# Mutating a nanobody against a Streptomyces hydrolase

The target is a putative hydrolase from Streptomyces, possibly just one domain of the protein.

Target sequence: MSTPPQSGPDALPTPAQSVLLLIDHQPLPYLYSHRPTTVFGNVLSLAKAAEACRVPTVLTTSTEEHSGPLLQPLQVLFPDRGPITRTVTDPWQDRRVVDAVQATGRKNLVIAGLYTETCVTLSALHAADEGYAVHVVTDACAGVTAEAHELAVRRMALAGVVPVTRAAVGTRWAPHRTRNQQLLATLVPEAGA

The binder is a 120-residue nanobody, numbered sequentially along its chain rather than by an antibody scheme.

Starting sequence: EVQLVESGGGLVQAGGSLRLSCAASGFTIRSYVLYWYRQAPGKEREWVAAINEDDFAFYADSVKGRFTISRDNSKNTVYLQMNSLKPEDTAVYYCNVQKMISPGTYEQYWGQGTQVTVSS

Structure prediction before any mutation:
């Protein structure tokens, strides 16, 4: 049986303990987000790390005819699977999303997506209520405004969801400095942000 | 007295280039998401490109690598640079600007459109 996450330096889950949930990385959410370039760079780096470390990844989109398809650089990383598309606001209200996460057998859910204050918060809180150890990668999430994003992170933290950064997750997933230095270089964005 | 006025359309041979402009008056484009749409005869209007306040831009697959959206806030103008034009790009091109007021509610303005015709 896997051990729940602990506080301290090793509190972050290993790749073998983790499932990554990427929520609504589509043109419209990014166009109206408060920091799209920085967040997408971090999301792409996180997704590359997940693939390199064999972390199962679940992708969602909402209303693709209006919001656009999954962004092409993410599609390229996951060429043999498509996102689970939905019309409900909360991805955790779509049985297919919940079943896909459950099928991994992983109890540590790592979330990156848009918007922090809506789809991300709702999924994080519902998954936590169902017994997942939930980590939200806050610099791979964006809100409509910086204030909405920051309040949502505080709300999730008060409810026991663990806010983390892309760099912290990347360090936990690739701890061997020499072998993984090339991978870690792709996790540190050089884009202006 | 809000207006968006497109210009720069016309007839061009396949492989050629055009630059569309959309000048705004009566409001400032800085905080809006700026769009180009197009509508070919007998087809529904389709999205072509968008750019937000932070210059984060997206393109329809059919135009990626050939079209570039940009803006100049000092001139209150949005542009569409169209290169390597194909007959399939023939359409009326519309400028549109949108700002989210609340979830699902947008303040938006449309231009009148400018014709682009690409001959084979």
């Amino acid at each position: 049986m896997s051990t729940p996450p602990q506080s301290g330096p090793d509190a972050l889950p290993t790749p073998a303990q983790s499932v990554l949930l990427l929520i609504d990385h589509q043109p419209l959410p990014y166009l109206y987000s408060h920091r799209p370039t920085t967040v997408f760079g971090n999301v792409l780096s996180l997704a590359k790390a997940a693939e390199a470390c064999r972390v199962p990844t679940v992708l969602t989109t909402s209303t693709e005819e209006h919001s656009g398809p999954l962004l092409q650089p993410l599609q390229v990383l996951f060429p043999d699977r498509g996102p689970i598309t939905r019309t409900v606001t909360d991805p955790w209200q779509d049985r297919r999303v919940v079943d896909a996460v459950q099928a991994t057998g992983r109890k540590n859910l790592v979330i990156a997506g848009l918007y922090t204050e809506t789809c991300v918060t709702l999924s994080a809180l519902h998954a936590a209520d169902e017994g997942y150890a939930v980590h939200v990668v806050t610099d791979a999430c964006a809100g409509v405004t910086a204030e909405a994003h920051e309040l949502a992170v505080r709300r999730m933290a008060l409810a026991g969801v663990v806010p983390v950064t892309r760099a912290a997750v990347g360090t936990r997933w690739a701890p061997h400095r020499t072998r993984n230095q090339q991978l870690l270089a792709t996790l540190v964005p050089e884009a202006g942000a | 007295e809000v207006q968006l006025v497109e210009s720069g359309g016309g007839l061009v041979q396949a492989g050629g280039s055009l630059r569309l402009s959309c000048a705004a008056s009566g409001f400032t484009i800085r905080s809006y998401v700026l769009y180009w749409y197009r509508q070919a005869p007998g087809k529904e209007r389709e999205w072509v490109a968008a750019i937000n306040e932070d210059d984060f831009a997206f393109y329809a697959d059919s135009v990626k690598g050939r079209f570039t959206i940009s803006r100049d806030n000092s001139k209150n103008t949005v542009y569409l640079q169209m290169n390597s034009l194909k007959p399939e790009d023939t359409a009326v091109y519309y400028c549109n600007v949108q700002k989210m007021i609340s979830p699902g509610t947008y303040e938006q303005y449309w231009g009148q459109g400018t014709q682009v015709t690409v001959s084979s």

The site centres on a largely hydrophobic helical stretch of the target, P27 to Y32, with P36 and several loops nearby. At the start, all three of the binder's variable loops (CDRs) touch this stretch.

Nothing here has been tested at the bench: every structure and every effect on binding is a prediction. Each round mutates the best design so far, which we call the reference.

## 1. Q98N

Would Q98N change how the binder holds the target? Essentially no, the prediction says.

In the binder's CDR3, Q98 hydrogen-bonds to target Y32, while the shorter N98 does so through its backbone. The binder shifts, bringing its Y35, W47 and D61 against target L28, P27 and Q72, respectively. Meanwhile, binder Y35 loses its hydrogen bond to Y32, and binder F56 leaves target Y30. The trade seems even, and the starting design remains the reference.

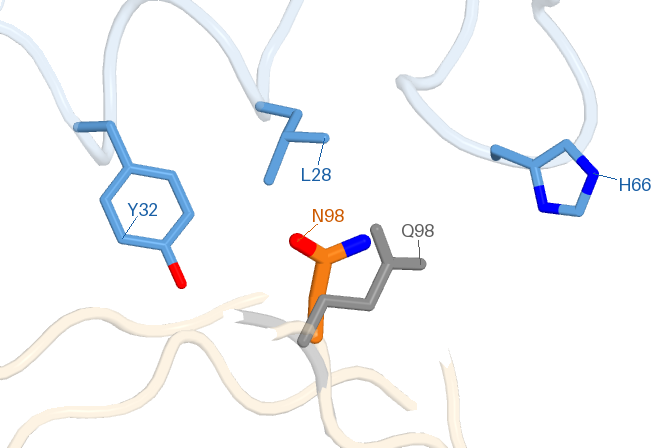
Q98N near target L28, Y32 and H66, with the old binder laid onto the new pose (old side chain gray, new one orange, target residues blue). Here and below, any dashes link polar atoms that lie close in one sampled model; the text goes by what most predictions agree on, which may be fewer bonds.

## 2. E107R

How does E107R compare with the reference in affinity? It is predicted to fall short.

This reverses a charge in CDR3, but neither side chain makes lasting contact with the target, so the contacts don't explain the loss. E107 stays.

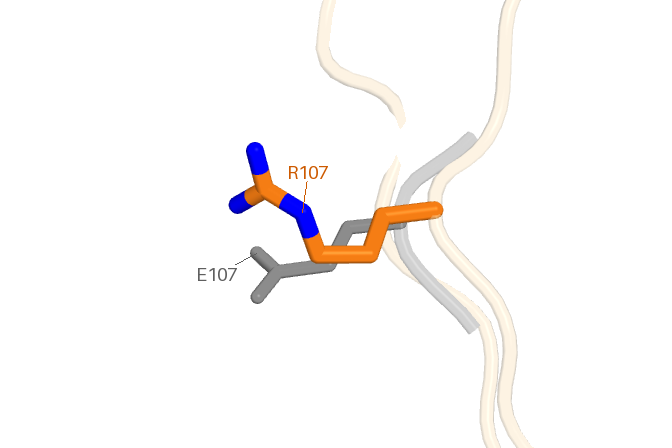
E107R, with no target residue near enough to draw.

## 3. V33R

Would V33R bind better or worse than the reference? Far worse, by prediction.

V33, in CDR1, rests against target L31 and Y32. With arginine there, no reliable binding arrangement emerges. A long, charged side chain probably fits poorly against this greasy patch, and valine stays.

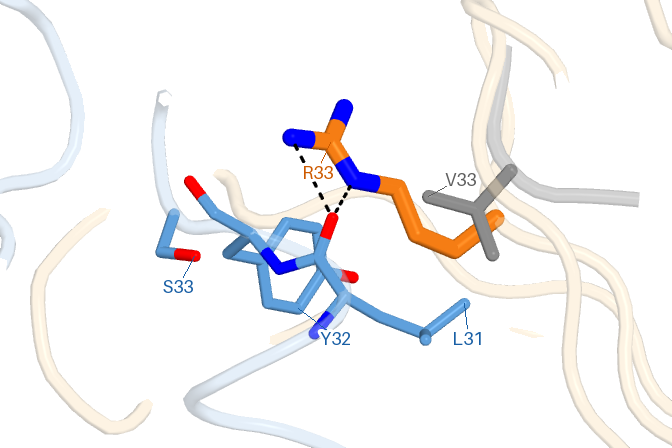
V33R beside target L31, Y32 and S33.

## 4. F56H

Is F56H positive, negative or neutral for affinity? Most likely strongly negative, going by the prediction.

The CDR2 residue F56 lies against target Y30, P36, T37 and F40. Histidine keeps a ring but is more polar, and the variant has no convincing placement on the target. This surface seems to prefer a nonpolar partner, so the mutation is dropped.

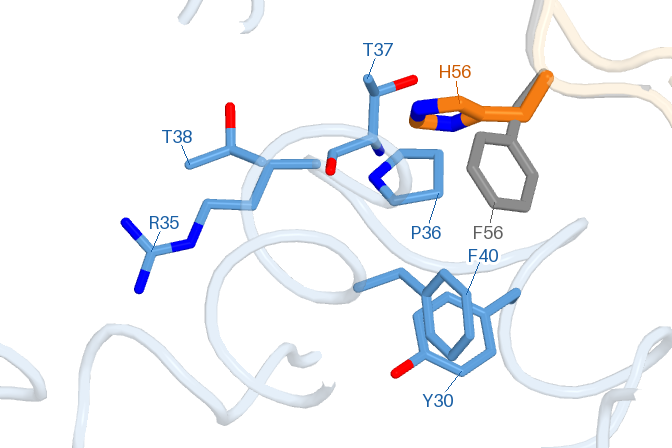
F56H laid onto the earlier design's pose, with target Y30, R35, P36, T37, T38 and F40.

## 5. V33I

Does the binder attach better after V33I? No, it is expected to attach less well.

Isoleucine keeps valine's hydrophobic character and adds just one carbon, yet the fit against target L31 and Y32 gives way to an uncertain pose. Together with the arginine result, this suggests that space is tight here. The reference is unchanged.

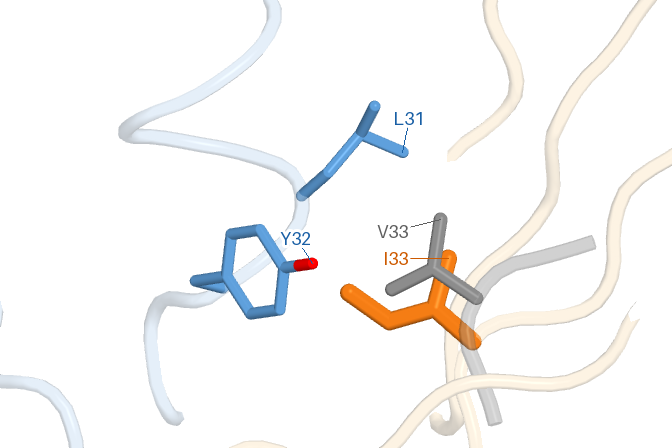
V33I beside target L31 and Y32.

## 6. Y35S

Could Y35S cost the binder some of its grip? No, the predicted grip tightens greatly.

The CDR1 residue Y35 hydrogen-bonds to target Y32, whereas serine has no steady contact at all. The binder settles into a new position. Its V33 now reaches target L28 and forms a backbone hydrogen bond to Y32, and its framework Y37 bonds to the backbone of target H66. In exchange, binder A50 leaves target L31, and F56 leaves target Y30 and T37.

The bulky tyrosine was plausibly blocking a better fit, at a cost greater than its hydrogen bond was worth. The Y35S variant becomes the reference.

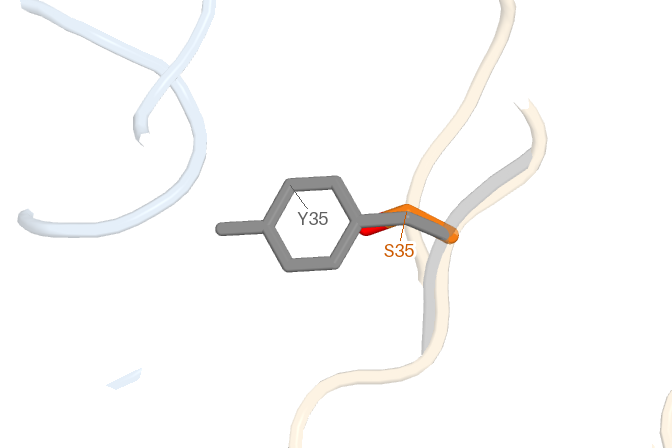
Y35S, with the old binder laid onto the new pose and no target residue in drawing range.

## 7. S31I

Would S31I make any difference to binding? Essentially none is predicted.

Serine and isoleucine at this CDR1 position both only graze target Y32, so the added hydrophobic surface probably has little to cover. Binder Y37 picks up packing against target H66, to no evident benefit. S31 stays.

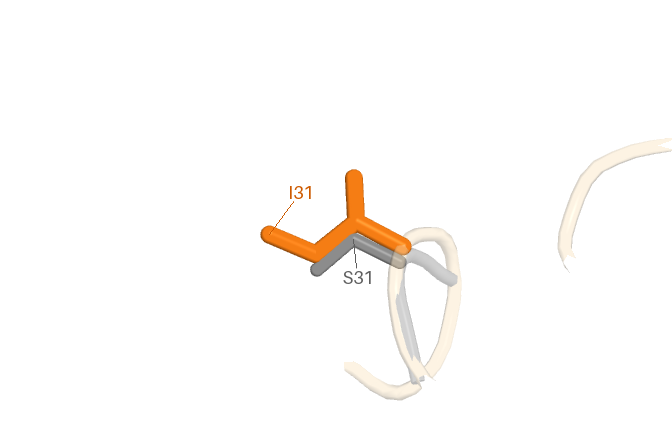
S31I, with no target residue close enough to show.

## 8. F56I

Where does F56I stand against the reference in affinity? It comes out ahead in the prediction.

Since the shift in round 6, F56 has rested on target P36 alone. Isoleucine keeps that contact and adds target L31, while binder P103 comes to lie against target Y115. A compact, branched side chain may suit this spot better than a flat ring, and unlike histidine it is entirely nonpolar. F56I joins Y35S in the reference.

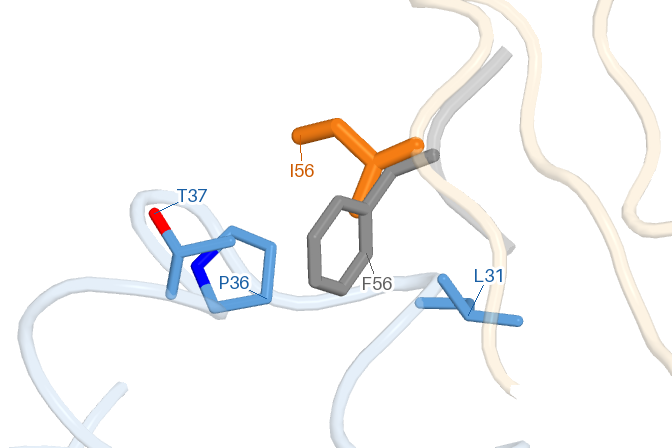
F56I with target L31, P36 and T37.

## 9. G104L

Is G104L a better or worse binder than the reference? It is computed to be much worse.

G104, in CDR3, just brushes target Y115. Leucine finds a contact with target T89, but the neighbouring P103 comes away from target Y115 and V144, and binder V33 loses its backbone hydrogen bond to Y32. Glycine's small size or backbone freedom may be what lets the loop sit properly, and it stays.

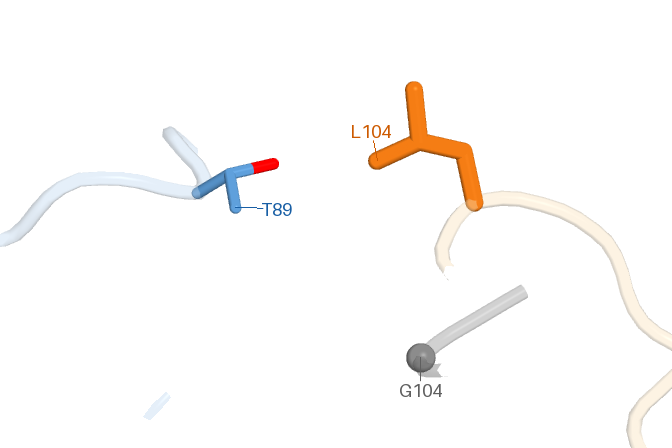
G104L and target T89, with the old binder laid onto the new pose.

## 10. V33Y

Should V33Y count as a plus, a minus or neither for affinity? A large minus, most likely, as modelled.

Tyrosine still lies against target L31 and Y32, and adds a hydrogen bond to the L31 backbone. However, it gives up valine's contact with L28 and its backbone bond to Y32. Binder Q98 also loses its bonds to target Y32 and H66, and P103 leaves target Y115. As with arginine and isoleucine, the likely trouble is more bulk than the spot can take. V33 is kept.

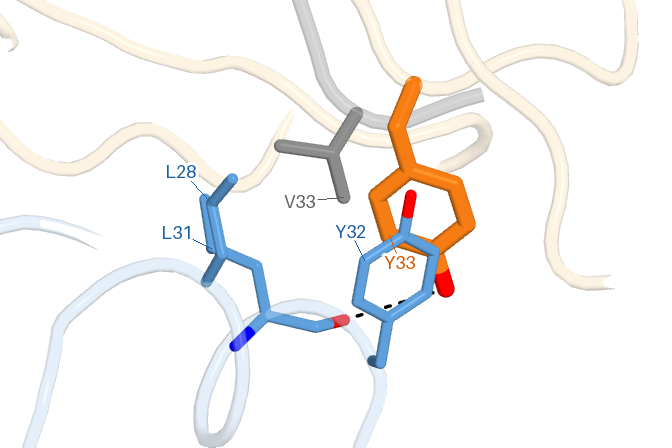
V33Y among target L28, L31 and Y32.

## 11. Q98N

With Y35S and F56I in place, does Q98N help the binder attach? Yes, it is predicted to attach better.

Both side chains lie against target L28, and both residues bond to Y32 through their backbone. Asparagine drops glutamine's hydrogen bond to the backbone of target H66, so the contacts alone don't account for the gain. The shorter side chain may simply fit the repositioned interface more easily.

The same mutation made little difference in round 1, a reminder that an effect depends on its surroundings. Q98N enters the reference.

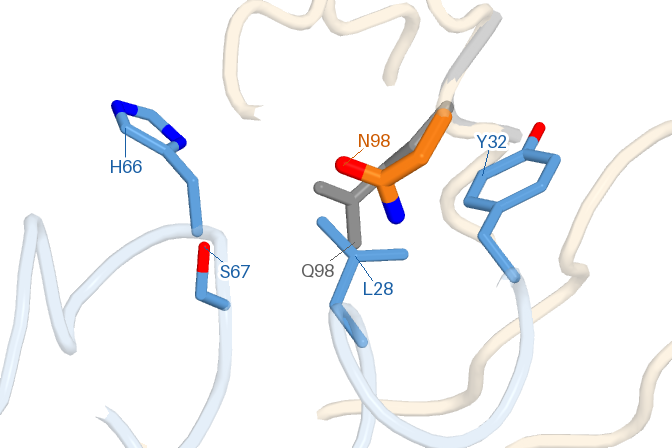
Q98N with target L28, Y32, H66 and S67.

## 12. F58V

Might F58V loosen the binder's hold? No, the modelled hold stays much as before.

In CDR2, F58 covers target Y30, L31 and L71. Valine keeps Y30 and L31 and trades L71 for P27, so an aromatic ring appears unnecessary on this hydrophobic patch. With no clear gain, F58 stays.

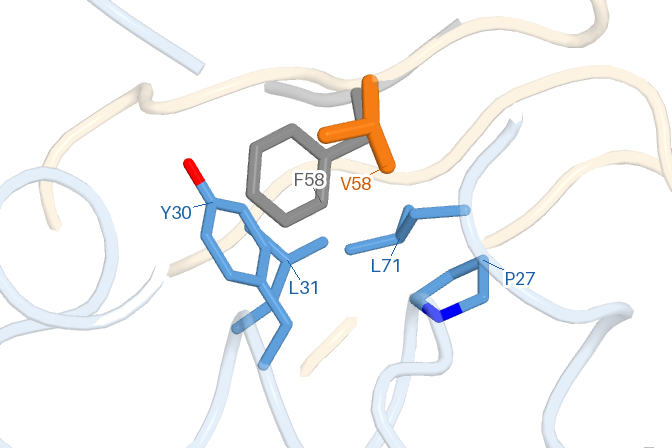
F58V against target P27, Y30, L31 and L71.

## 13. I56V

Would I56V leave the binder binding any differently? Not appreciably, according to the prediction.

Valine touches target L31 and P36 just as isoleucine does. A branched, nonpolar side chain seems to be enough, with or without the extra carbon. The reference keeps I56.

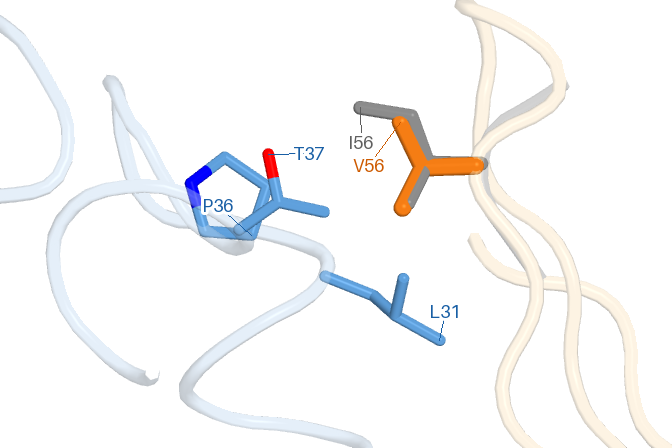
I56V next to target L31, P36 and T37.

## 14. F58M

How does F58M measure up to the reference in affinity? The prediction is a close match.

Like valine, methionine holds on to target Y30 and L31 and exchanges L71 for P27. This patch apparently accepts hydrophobic side chains of quite different shapes. F58 remains.

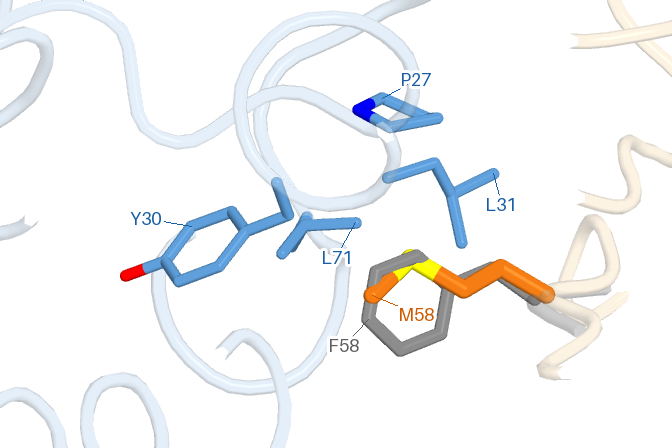
F58M against target P27, Y30, L31 and L71.

## 15. S31Y

Would S31Y bind better or worse than the reference? Neither: expected binding is about the same.

Even a large aromatic ring makes only glancing contact with target Y32, as serine and isoleucine do. The position probably lies too far toward the rim to matter much, and serine is retained.

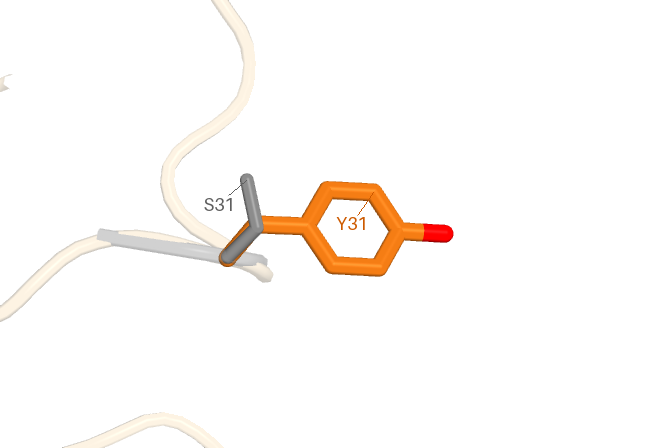
S31Y, with no target residue near enough to appear.

## 16. Q108N

Is Q108N good, bad or neutral for affinity? Most likely neutral, the prediction suggests.

Both amides at this CDR3 position lean on target H66. With asparagine, binder Y37 also meets target E65 and binder W110 meets H66, but these additions bring no clear advantage. Q108 stays.

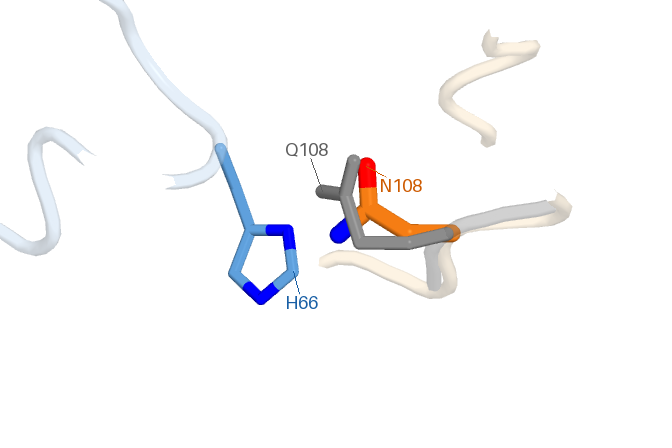
Q108N beside target H66.

## What this target wants

The best design overall comes from round 11 and carries Y35S, F56I and Q98N. It is predicted to bind far better than the starting nanobody, with a confidently modelled interface.

Final sequence: EVQLVESGGGLVQAGGSLRLSCAASGFTIRSYVLSWYRQAPGKEREWVAAINEDDIAFYADSVKGRFTISRDNSKNTVYLQMNSLKPEDTAVYYCNVNKMISPGTYEQYWGQGTQVTVSS

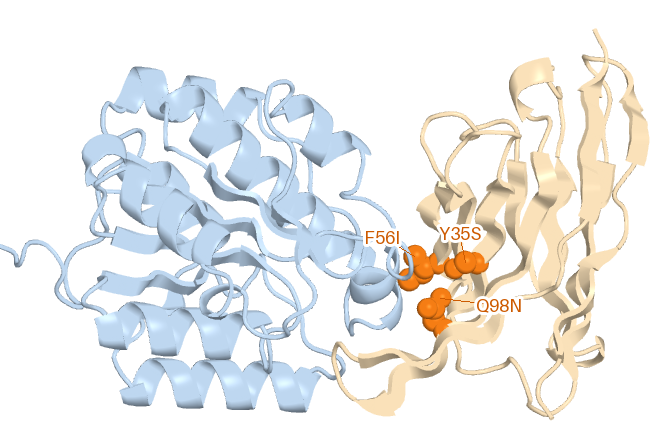
The whole final complex, with the target in pale blue, the binder in pale orange and side chains that differ from the start as orange spheres.

The predictions favor a close fit around target L28, L31 and Y32. Binder V33 touches all three, supported by N98, M100 and Y106 from CDR3 and by N52, which hydrogen-bonds to the L31 backbone. Around this core, binder Y37 bonds to the backbone of target H66, W47 covers target P27 and P69, and P103 rests on target T118 and V144.

They also favor modest side chains at key binder positions: valine at 33, serine in place of tyrosine at 35 and, with the other two mutations present, asparagine at 98. Position 56 does best with a branched hydrophobic residue, isoleucine or valine. Position 58 accepts phenylalanine, valine or methionine, while 31 and 108 tolerate the changes tried.

They count against enlarging V33, putting histidine at 56, replacing G104 with leucine and reversing the charge at 107. Above all, they favor leaving the binder room to settle onto the target's helix, even when that means giving up a hydrogen bond.